# Redesigning a minibinder against a bacterial alkylhydroperoxidase

Target, bacterial alkylhydroperoxidase: MKLRIKLSENGNSPFEKLIGHNNEILQKWIELESAVFNNSSLSNNLLEQVRRTLAFGNECEYCMVKGGKPNLNEEQIREQIATAFAETYALDHRSIVESHFSTLKEVFSDKEISELCSFISFITACQKLGRIYNLTEEFQENKLTTIKELKNNFC

Starting binder: MTKEELLKKVKEMNLEERKEYLKEVMEKYEEKHGYEPNLYAWELIKKDIKALVNFIYELLKRIQ

This is the structural model for those sequences.
Amino acid sequence: MKLRIKLSENGNSPFEKLIGHNNEILQKWIELESAVFNNSSLSNNLLEQVRRTLAFGNECEYCMVKGGKPNLNEEQIREQIATAFAETYALDHRSIVESHFSTLKEVFSDKEISELCSFISFITACQKLGRIYNLTEEFQENKLTTIKELKNNFC
Amino acid sequence: MTKEELLKKVKEMNLEERKEYLKEVMEKYEEKHGYEPNLYAWELIKKDIKALVNFIYELLKRIQ
Repeated sequence: MKLRIKLSENGNSPFEKLIGHNNEILQKWIELESAVFNNSSLSNNLLEQVRRTLAFGNECEYCMVKGGKPNLNEEQIREQIATAFAETYALDHRSIVESHFSTLKEVFSDKEISELCSFISFITACQKLGRIYNLTEEFQENKLTTIKELKNNFC
Repeated sequence: MTKEELLKKVKEMNLEERKEYLKEVMEKYEEKHGYEPNLYAWELIKKDIKALVNFIYELLKRIQ
């Protein structure tokens, strides 16, 4: 299956090159990505598990093969709740209600919830772009797995 | 099945039956998509039947 638009000259990955037809947009995209990943008070591992979870819910093959399945520590309640919340968001964000936030507040501060929701929304935008541009697994240069391996019950 | 029909079905269940039904739907989702939803979703939604029904409904739509 082929990309819905051609790659630009700007960017370091196929994903970035799709945005990079307007280089100013790409540069601001990269700056926001850095803010939500690197300047968050949430741990990098927690954010990565949320990103992996969202990739499946948003059905982005490129994103799914990059990191593979979430690898959750059963004893890490914050990871469990954050990824479950992200799952709900990806399935139907319009169904998120007060009870979801009451649960988040048990283990996250308002600052952390704000950072988590911003991260989830940003990653969702990325993964929807990947999906609508038809960015399939063969374009991922840093894949951890394949779609075939992900659908195997033994994986 | 409509969301309204699902709500009526789930209303007849007790708390244990609702958790078990959610597990069953999640297993079917995993069989089709190769990814198992996080059962901690139960902790988000167990006290709000409409939230629970919506989560199950969205999974069922993606199993069909």

All structures and binding outcomes here were predicted by computer, not measured in the lab.

## Trial 1: E36A, N38L, I63M

In a binder loop, Asn38 hydrogen-bonded to the target's Gln80, Thr83 and Glu87 and rested against Ala84. Glu36 and Ile63 had no lasting contacts. With all three changes, the predicted result was a large improvement in binding, and this design became the parent.

Leu38 traded those bonds for the target's Leu72, which binder Tyr40 now also touched, and binder Lys47 gained a salt bridge to the target's Glu106. Ala36 and Met63 made no steady contact. Covering greasy Leu72 may have helped.

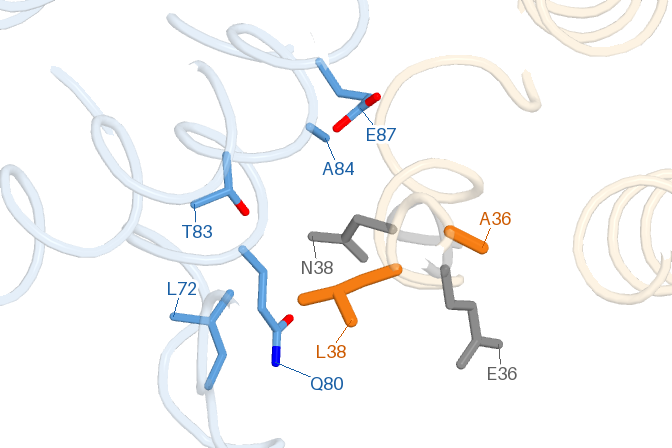
N38L and E36A near the target's Leu72, Gln80 and Glu87, with old side chains gray, new ones orange and target residues blue. In every panel, a dashed line is a polar contact in that particular model; the text goes by what most predictions agree on, which may be fewer bonds.

## Trial 2: Y35I, Y40T, L44H

Binder Tyr35 lay against the target's Phe56, Tyr40 against Leu72, Glu74 and Gln80, and Leu44 against Ala84, Phe85, His100 and Thr103. Once these changes were in, predicted affinity was far lower.

No reliable bound structure emerged. Removing two rings while putting polar histidine in a largely nonpolar site probably cost too much packing.

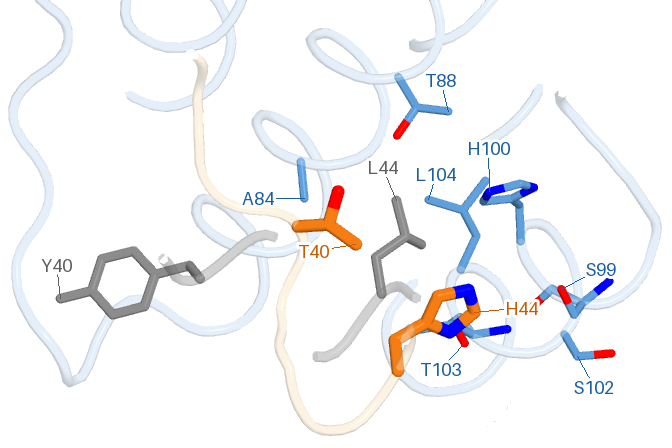
L44H and Y40T laid onto the parent's pose, near the target's Ala84, His100 and Thr103.

## Trial 3: E30W, A41V, E58L

Binder Glu30 had no steady partner, Ala41 grazed the target's Ala84, and Glu58 sat against Leu91 and the like-charged Asp92. Set against the parent, the variant was predicted to bind better, and it took over.

Trp30 reached the target's Phe154, Val41 brushed Ala84, Glu87 and Thr88, and Leu58 kept both neighbors without the charge. Added aromatic contact and relief from repulsion were both plausible contributors.

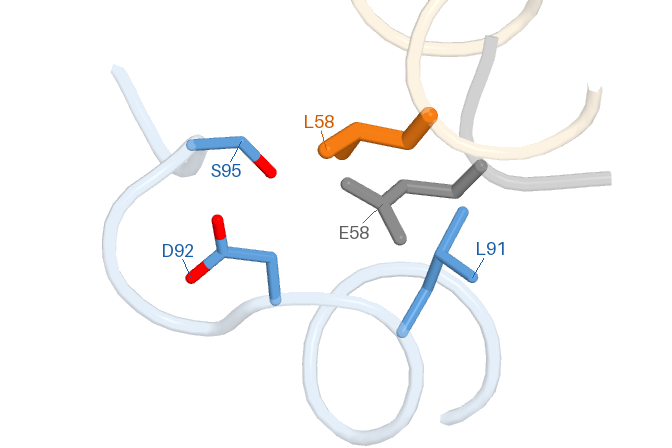
E58L beside the target's Leu91, Asp92 and Ser95.

## Trial 4: W30E, Y40K, L58K

Binder Trp30 touched the target's Phe154, Tyr40 touched Leu72 and Gln80, and Leu58 touched Leu91 and Asp92. In predicted binding, these changes left the binder far inferior to the parent.

Glu30 lost Phe154 and Lys40 lost Leu72. Lys58 formed a salt bridge with Asp92 but also approached the target's positive Arg94. The new charge pair apparently could not repay the lost hydrophobic contact.

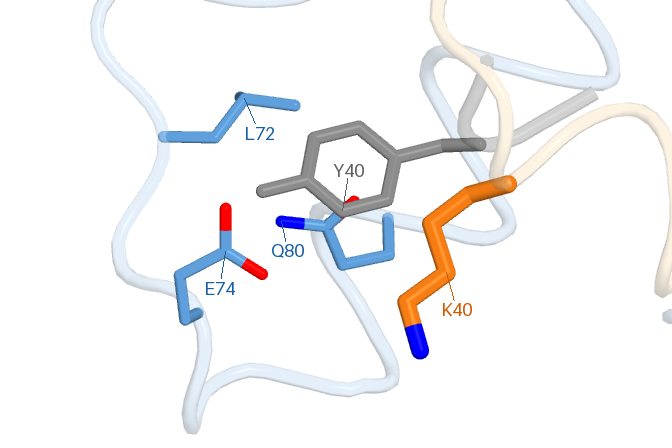
Y40K near the target's Leu72, Glu74 and Gln80.

## Trial 5: H33F, Y35W, I49E

Binder His33 skimmed the target's Lys151, Tyr35 contacted Phe56 and hydrogen-bonded to Glu59, and Ile49 had no stable contact. The predicted effect on affinity was beneficial, making this the new parent.

Trp35 gave up the hydrogen bond but spanned the target's Phe56, Met64, Lys151 and Phe154. Phe33 still only skimmed Lys151, and Glu49 engaged nothing. The larger ring at 35 seemed the likeliest contributor, though it was not tested alone.

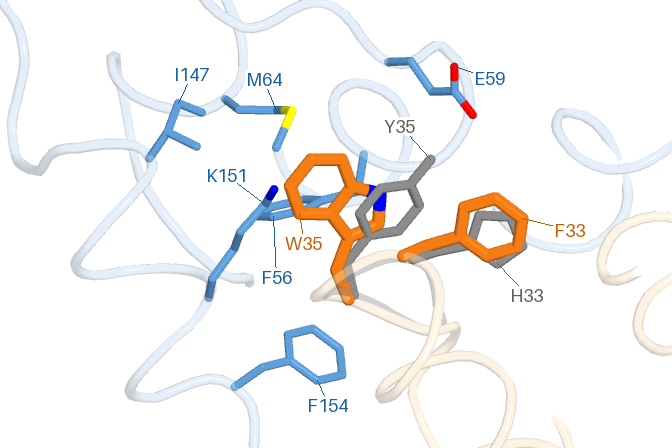
Y35W and H33F near the target's Phe56, Met64, Lys151 and Phe154.

## Trial 6: M26I, V53T

Neither Met26 nor Val53, in the binder's second and fourth helices, held a contact with the target. Swapping both brought a computed improvement in binding, and the changes were carried forward.

The new residues made no steady contact either. Binder Arg62 exchanged a salt bridge with the target's Glu59 for a hydrogen bond to Leu91's backbone, but the contacts did not explain the gain.

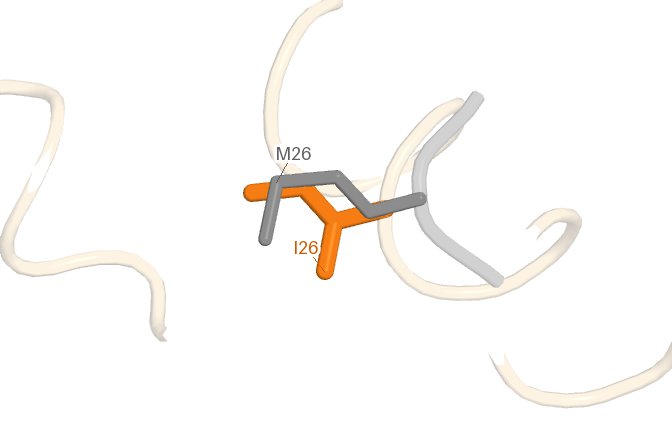
M26I, with no target residue close enough to be drawn.

## Trial 7: P37R, V41L

Binder Pro37 rested on the target's Glu87, and Val41 on Ala84. With both replaced, modelled affinity was much lower.

Arg37 touched the target's Phe154 and Leu41 stayed on Ala84, but binder Trp35 lost Phe154 and Trp30 lost the target's Cys155. Proline's rigidity may have helped position the tryptophans.

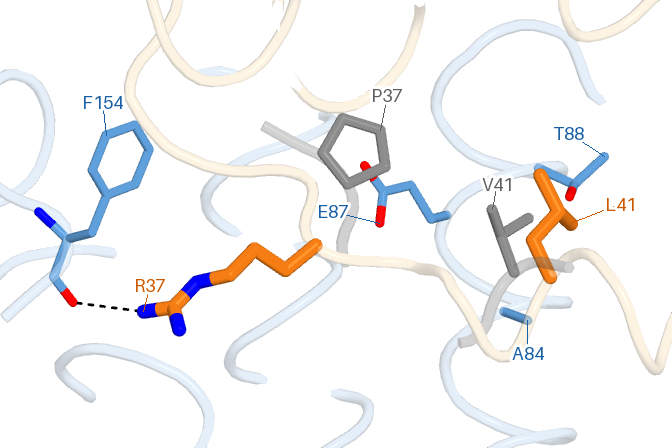
V41L and P37R near the target's Ala84, Glu87 and Phe154.

## Trial 8: G34Q, A36I, L44V

Binder Gly34 lightly touched the target's Leu150, Lys151 and Phe154, and Ala36 grazed Glu87 and Phe154. Leu44 sat among Ala84, Phe85, His100 and Thr103. Compared with the parent, predicted binding proved far inferior.

Gln34 and Ile36 made only glancing contacts, while Val44 lost Phe85 and Thr103. Valine was probably too short, though the loop changes could also have hurt.

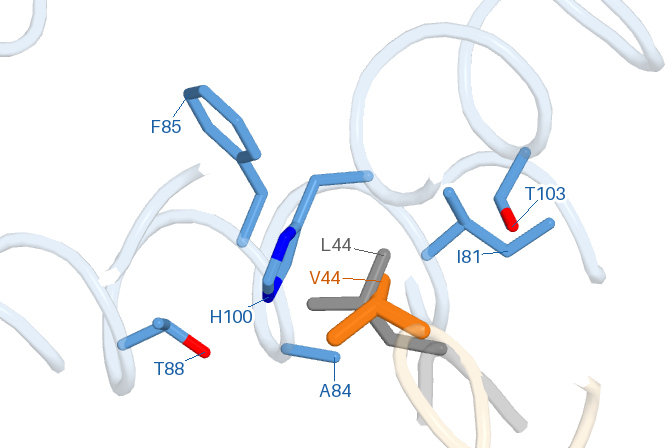
L44V among the target's Ala84, Phe85, His100 and Thr103.

## Trial 9: L38M, L58N, L59E

Binder Leu38 covered the target's Leu72, while Leu58 and Leu59 shared Leu91, with Leu58 also touching Asp92. These changes presumably made the design a much weaker binder than the parent.

Met38 kept Leu72. Asn58 lost Asp92, and the binder's new Glu59 sat near the target's negative Glu87. Repulsion and a more polar cover over Leu91 were likely costs.

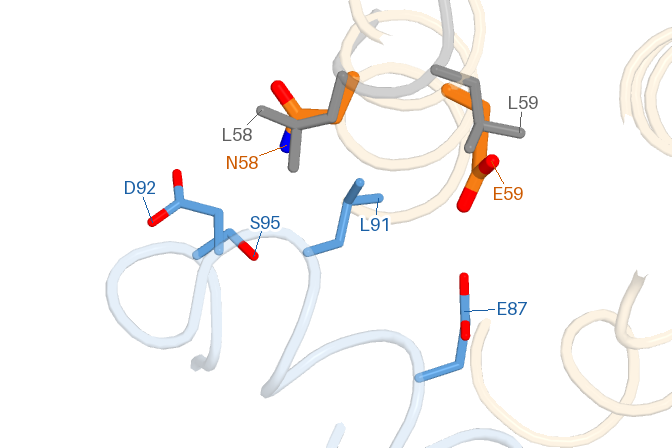
L58N and L59E near the target's Glu87, Leu91 and Asp92.

## Trial 10: L44M, L59V

Binder Leu44 occupied the site around the target's Phe85, and Leu59 leaned on Leu91. The expected effect on affinity was strongly detrimental.

Met44 kept leucine's partners and added a backbone hydrogen bond to the target's Ser99, but Val59 hardly reached Leu91. Either that shorter reach or methionine's flexibility could have been responsible.

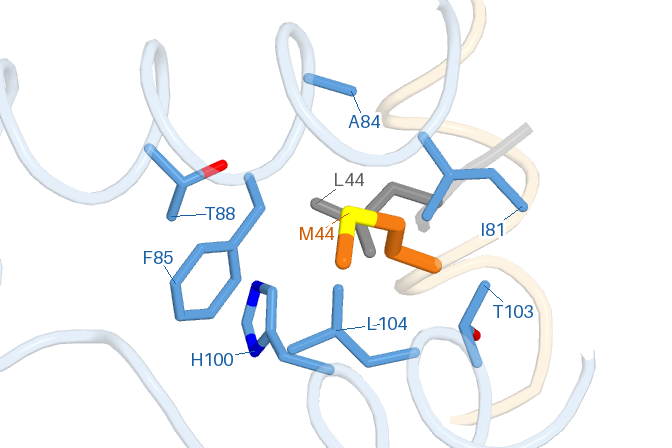
L44M among the target's Ala84, Phe85, His100 and Thr103.

## Trial 11: A36L, Y40F, A51F

Binder Ala36 grazed the target's Glu87 and Phe154, Tyr40 lay on Leu72 and Gln80, and Ala51 brushed Ser99 and His100. Taking on these changes led to a large predicted loss of binding.

The complex could not be modelled with confidence. Bulky replacements for the alanines may have crowded the interface, and position 40 also lost its hydroxyl.

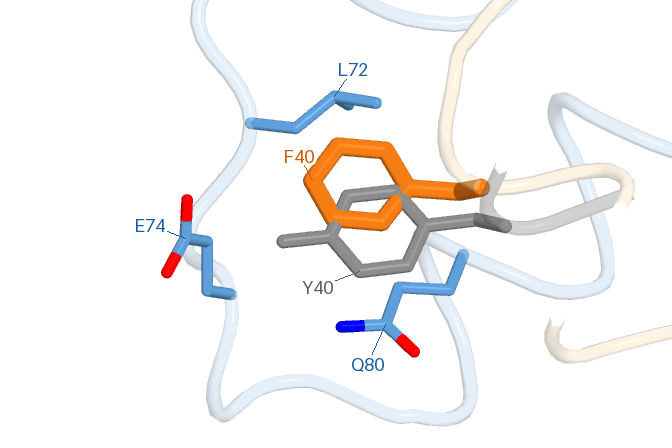
Y40F near the target's Leu72, Glu74 and Gln80.

## Trial 12: P37R, E43T, L44Q

Binder Pro37 touched the target's Glu87, Glu43 skirted Ile77, Gln80, Ile81 and Thr103, and Leu44 sat by Phe85. Once all three were changed, computed affinity fell sharply.

Again no dependable pose appeared. Burying polar glutamine at 44 while loosening the loop at 37 offered a plausible explanation.

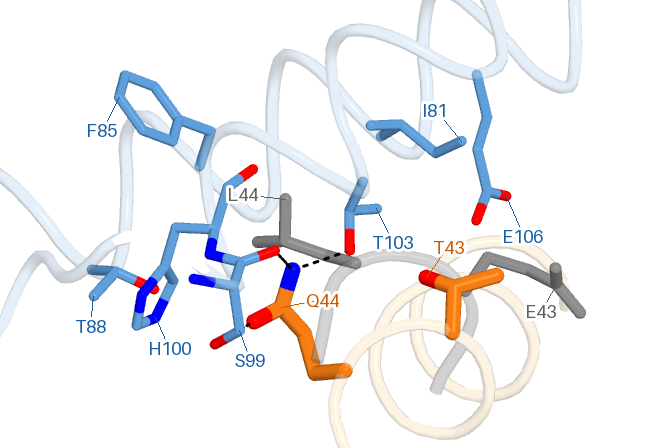
L44Q and E43T near the target's Ile81, Phe85, His100 and Thr103.

## Trial 13: G34R, E43A

Binder Gly34 lay lightly against the target's Lys151 and Phe154, and Glu43 made fringe contacts around Ile81. Against the parent, this variant's modelled binding was far inferior.

Arg34 pressed on both Lys151 and Phe154 and hydrogen-bonded to Lys151's backbone, while Ala43 stayed marginal and binder Val41 lost the target's Ala84. These contacts hardly explained so large a drop. The loop may need a backbone shape that glycine adopts most easily.

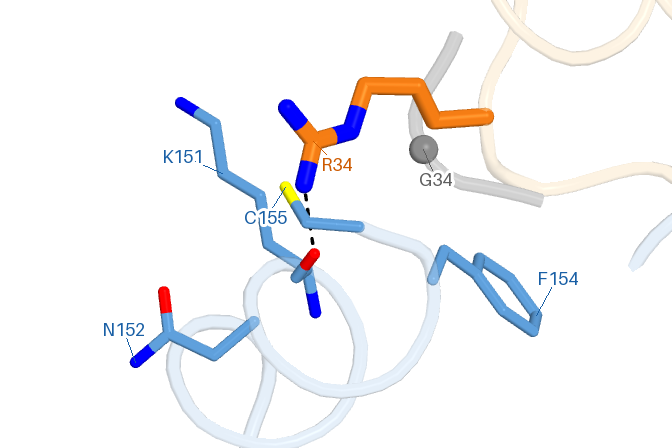
G34R beside the target's Lys151 and Phe154.

## Trial 14: W30Y, Y40F, F55M

Binder Trp30 covered the target's Phe154 and Cys155, Tyr40 met Leu72 and Gln80, and Phe55 met Leu91. For predicted binding, the changes put the binder well behind the parent.

The pose shifted. Met55 touched the target's Thr88 and Leu91, but Tyr30 lost both partners, Phe40 lost Leu72, and binder Trp35 lost Met64, Lys151 and Phe154. The aromatic contacts seemed to depend on one another.

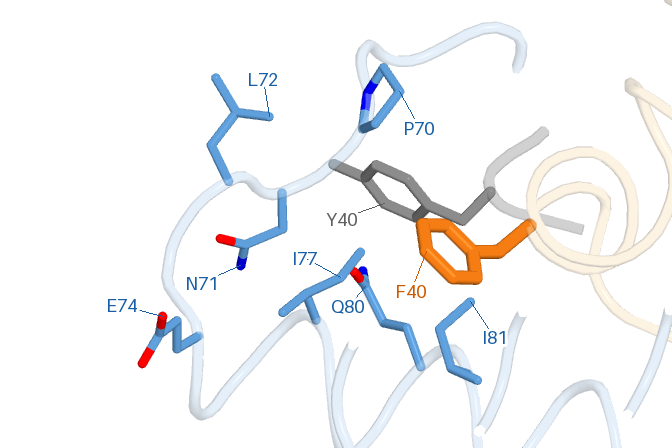
Y40F near the target's Leu72, Ile77 and Gln80.

## Trial 15: E43D, L58F

Binder Glu43 sat at the interface's edge near the target's Ile81, and Leu58 against Leu91 and Asp92. The computed effect on affinity was severely detrimental.

Asp43 remained peripheral and Phe58 kept both partners, although binder Arg62 lost its hydrogen bond to Leu91. The contacts left the size of the drop unexplained. A ring may fit poorly at 58, or aspartate may destabilize the helix at 43.

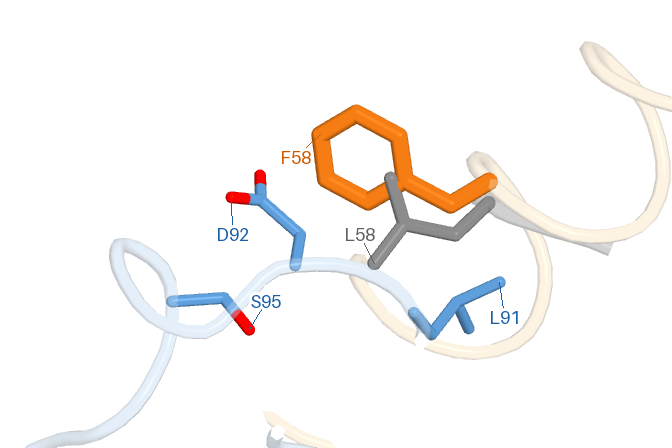
L58F beside the target's Leu91, Asp92 and Ser95.

## Trial 16: L38Y, F55E

Binder Leu38 rested on the target's Leu72, and Phe55 on Leu91. Changing both produced a large loss of predicted binding.

Tyr38 kept Leu72, whereas Glu55 left Leu91 and hydrogen-bonded to the target's Thr88. Both binder tryptophans lost contacts too. A polar bond was probably a poor exchange for hydrophobic cover.

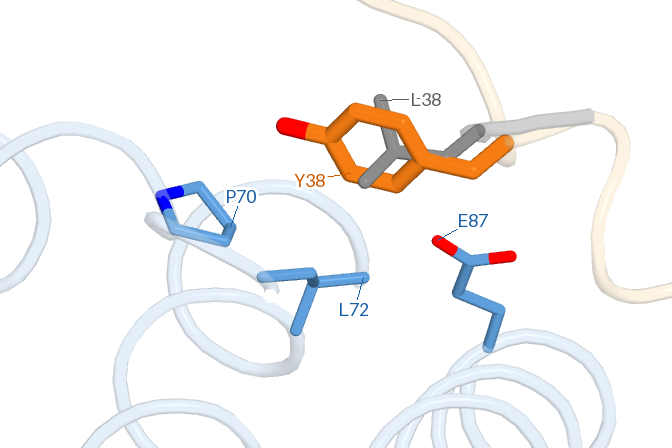
L38Y near the target's Pro70, Leu72 and Glu87.

## Trial 17: A36L, R62E

Binder Ala36 brushed the target's Glu87 and Phe154, while Arg62 lay against Leu91 and hydrogen-bonded to its backbone. With these changes in place, expected affinity was lower.

Leu36 gained the target's Phe56, Gly57, Glu87 and Leu91, but Glu62, unable to donate arginine's hydrogen bond, only grazed Leu91. That loss may have outweighed the extra packing.

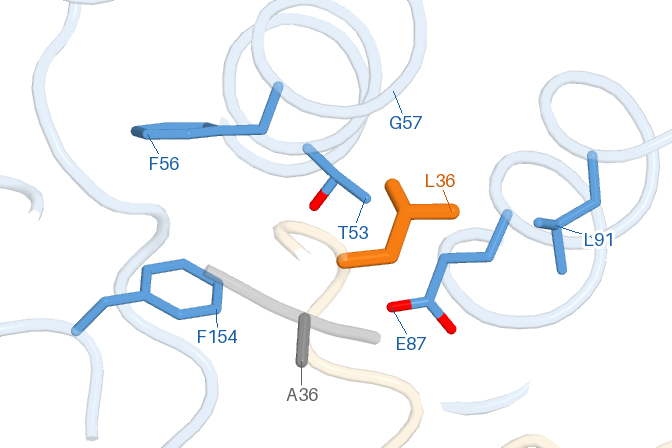
A36L among the target's Phe56, Gly57, Glu87 and Leu91.

## What the predictions favor

The best design came from trial 6 and was predicted to bind far better than the starting binder, with a confidently modelled interface. It carried M26I, E30W, H33F, Y35W, E36A, N38L, A41V, I49E, V53T, E58L and I63M.

Final binder: MTKEELLKKVKEMNLEERKEYLKEVIEKYWEKFGWAPLLYVWELIKKDEKALTNFIYLLLKRMQ

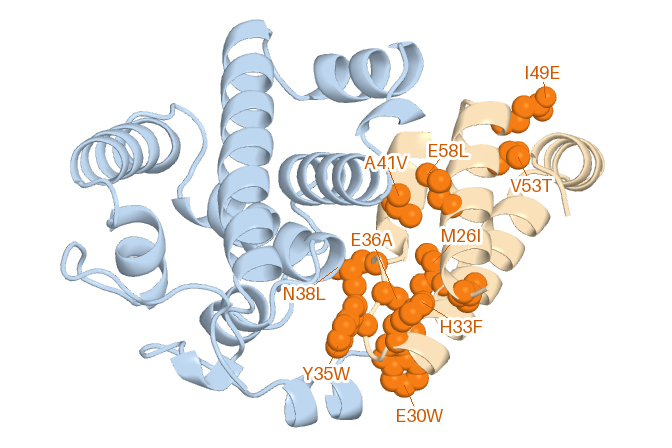
The final complex, with the target pale blue, the binder pale orange and side chains that differ from the start as orange spheres.

Every trial combined changes, so preferences at single positions remain inferences. The predictions favor binder tryptophans at 30 and 35 against the target's Phe154, with Trp35 also reaching Phe56 and Met64. They favor Leu38 and Tyr40 over the target's Leu72, compact Val41 on Ala84, and Leu44 among Ala84, Phe85, His100 and Thr103.

The target's Leu91 appears to want nonpolar cover from binder Phe55, Leu58 and Leu59, with Arg62 bonding to its backbone. Binder Lys47 and Asp48 add polar links to the target's Glu106 and Ser99.

The predictions argue against acidic side chains near the target's Glu87 or Asp92, polar replacements on its hydrophobic patches, and shorter side chains at binder positions 44 and 59. They also favor keeping Gly34, Ala36 and Pro37 in the binder's loop, where every variant with a larger residue fared worse, even when it added contacts.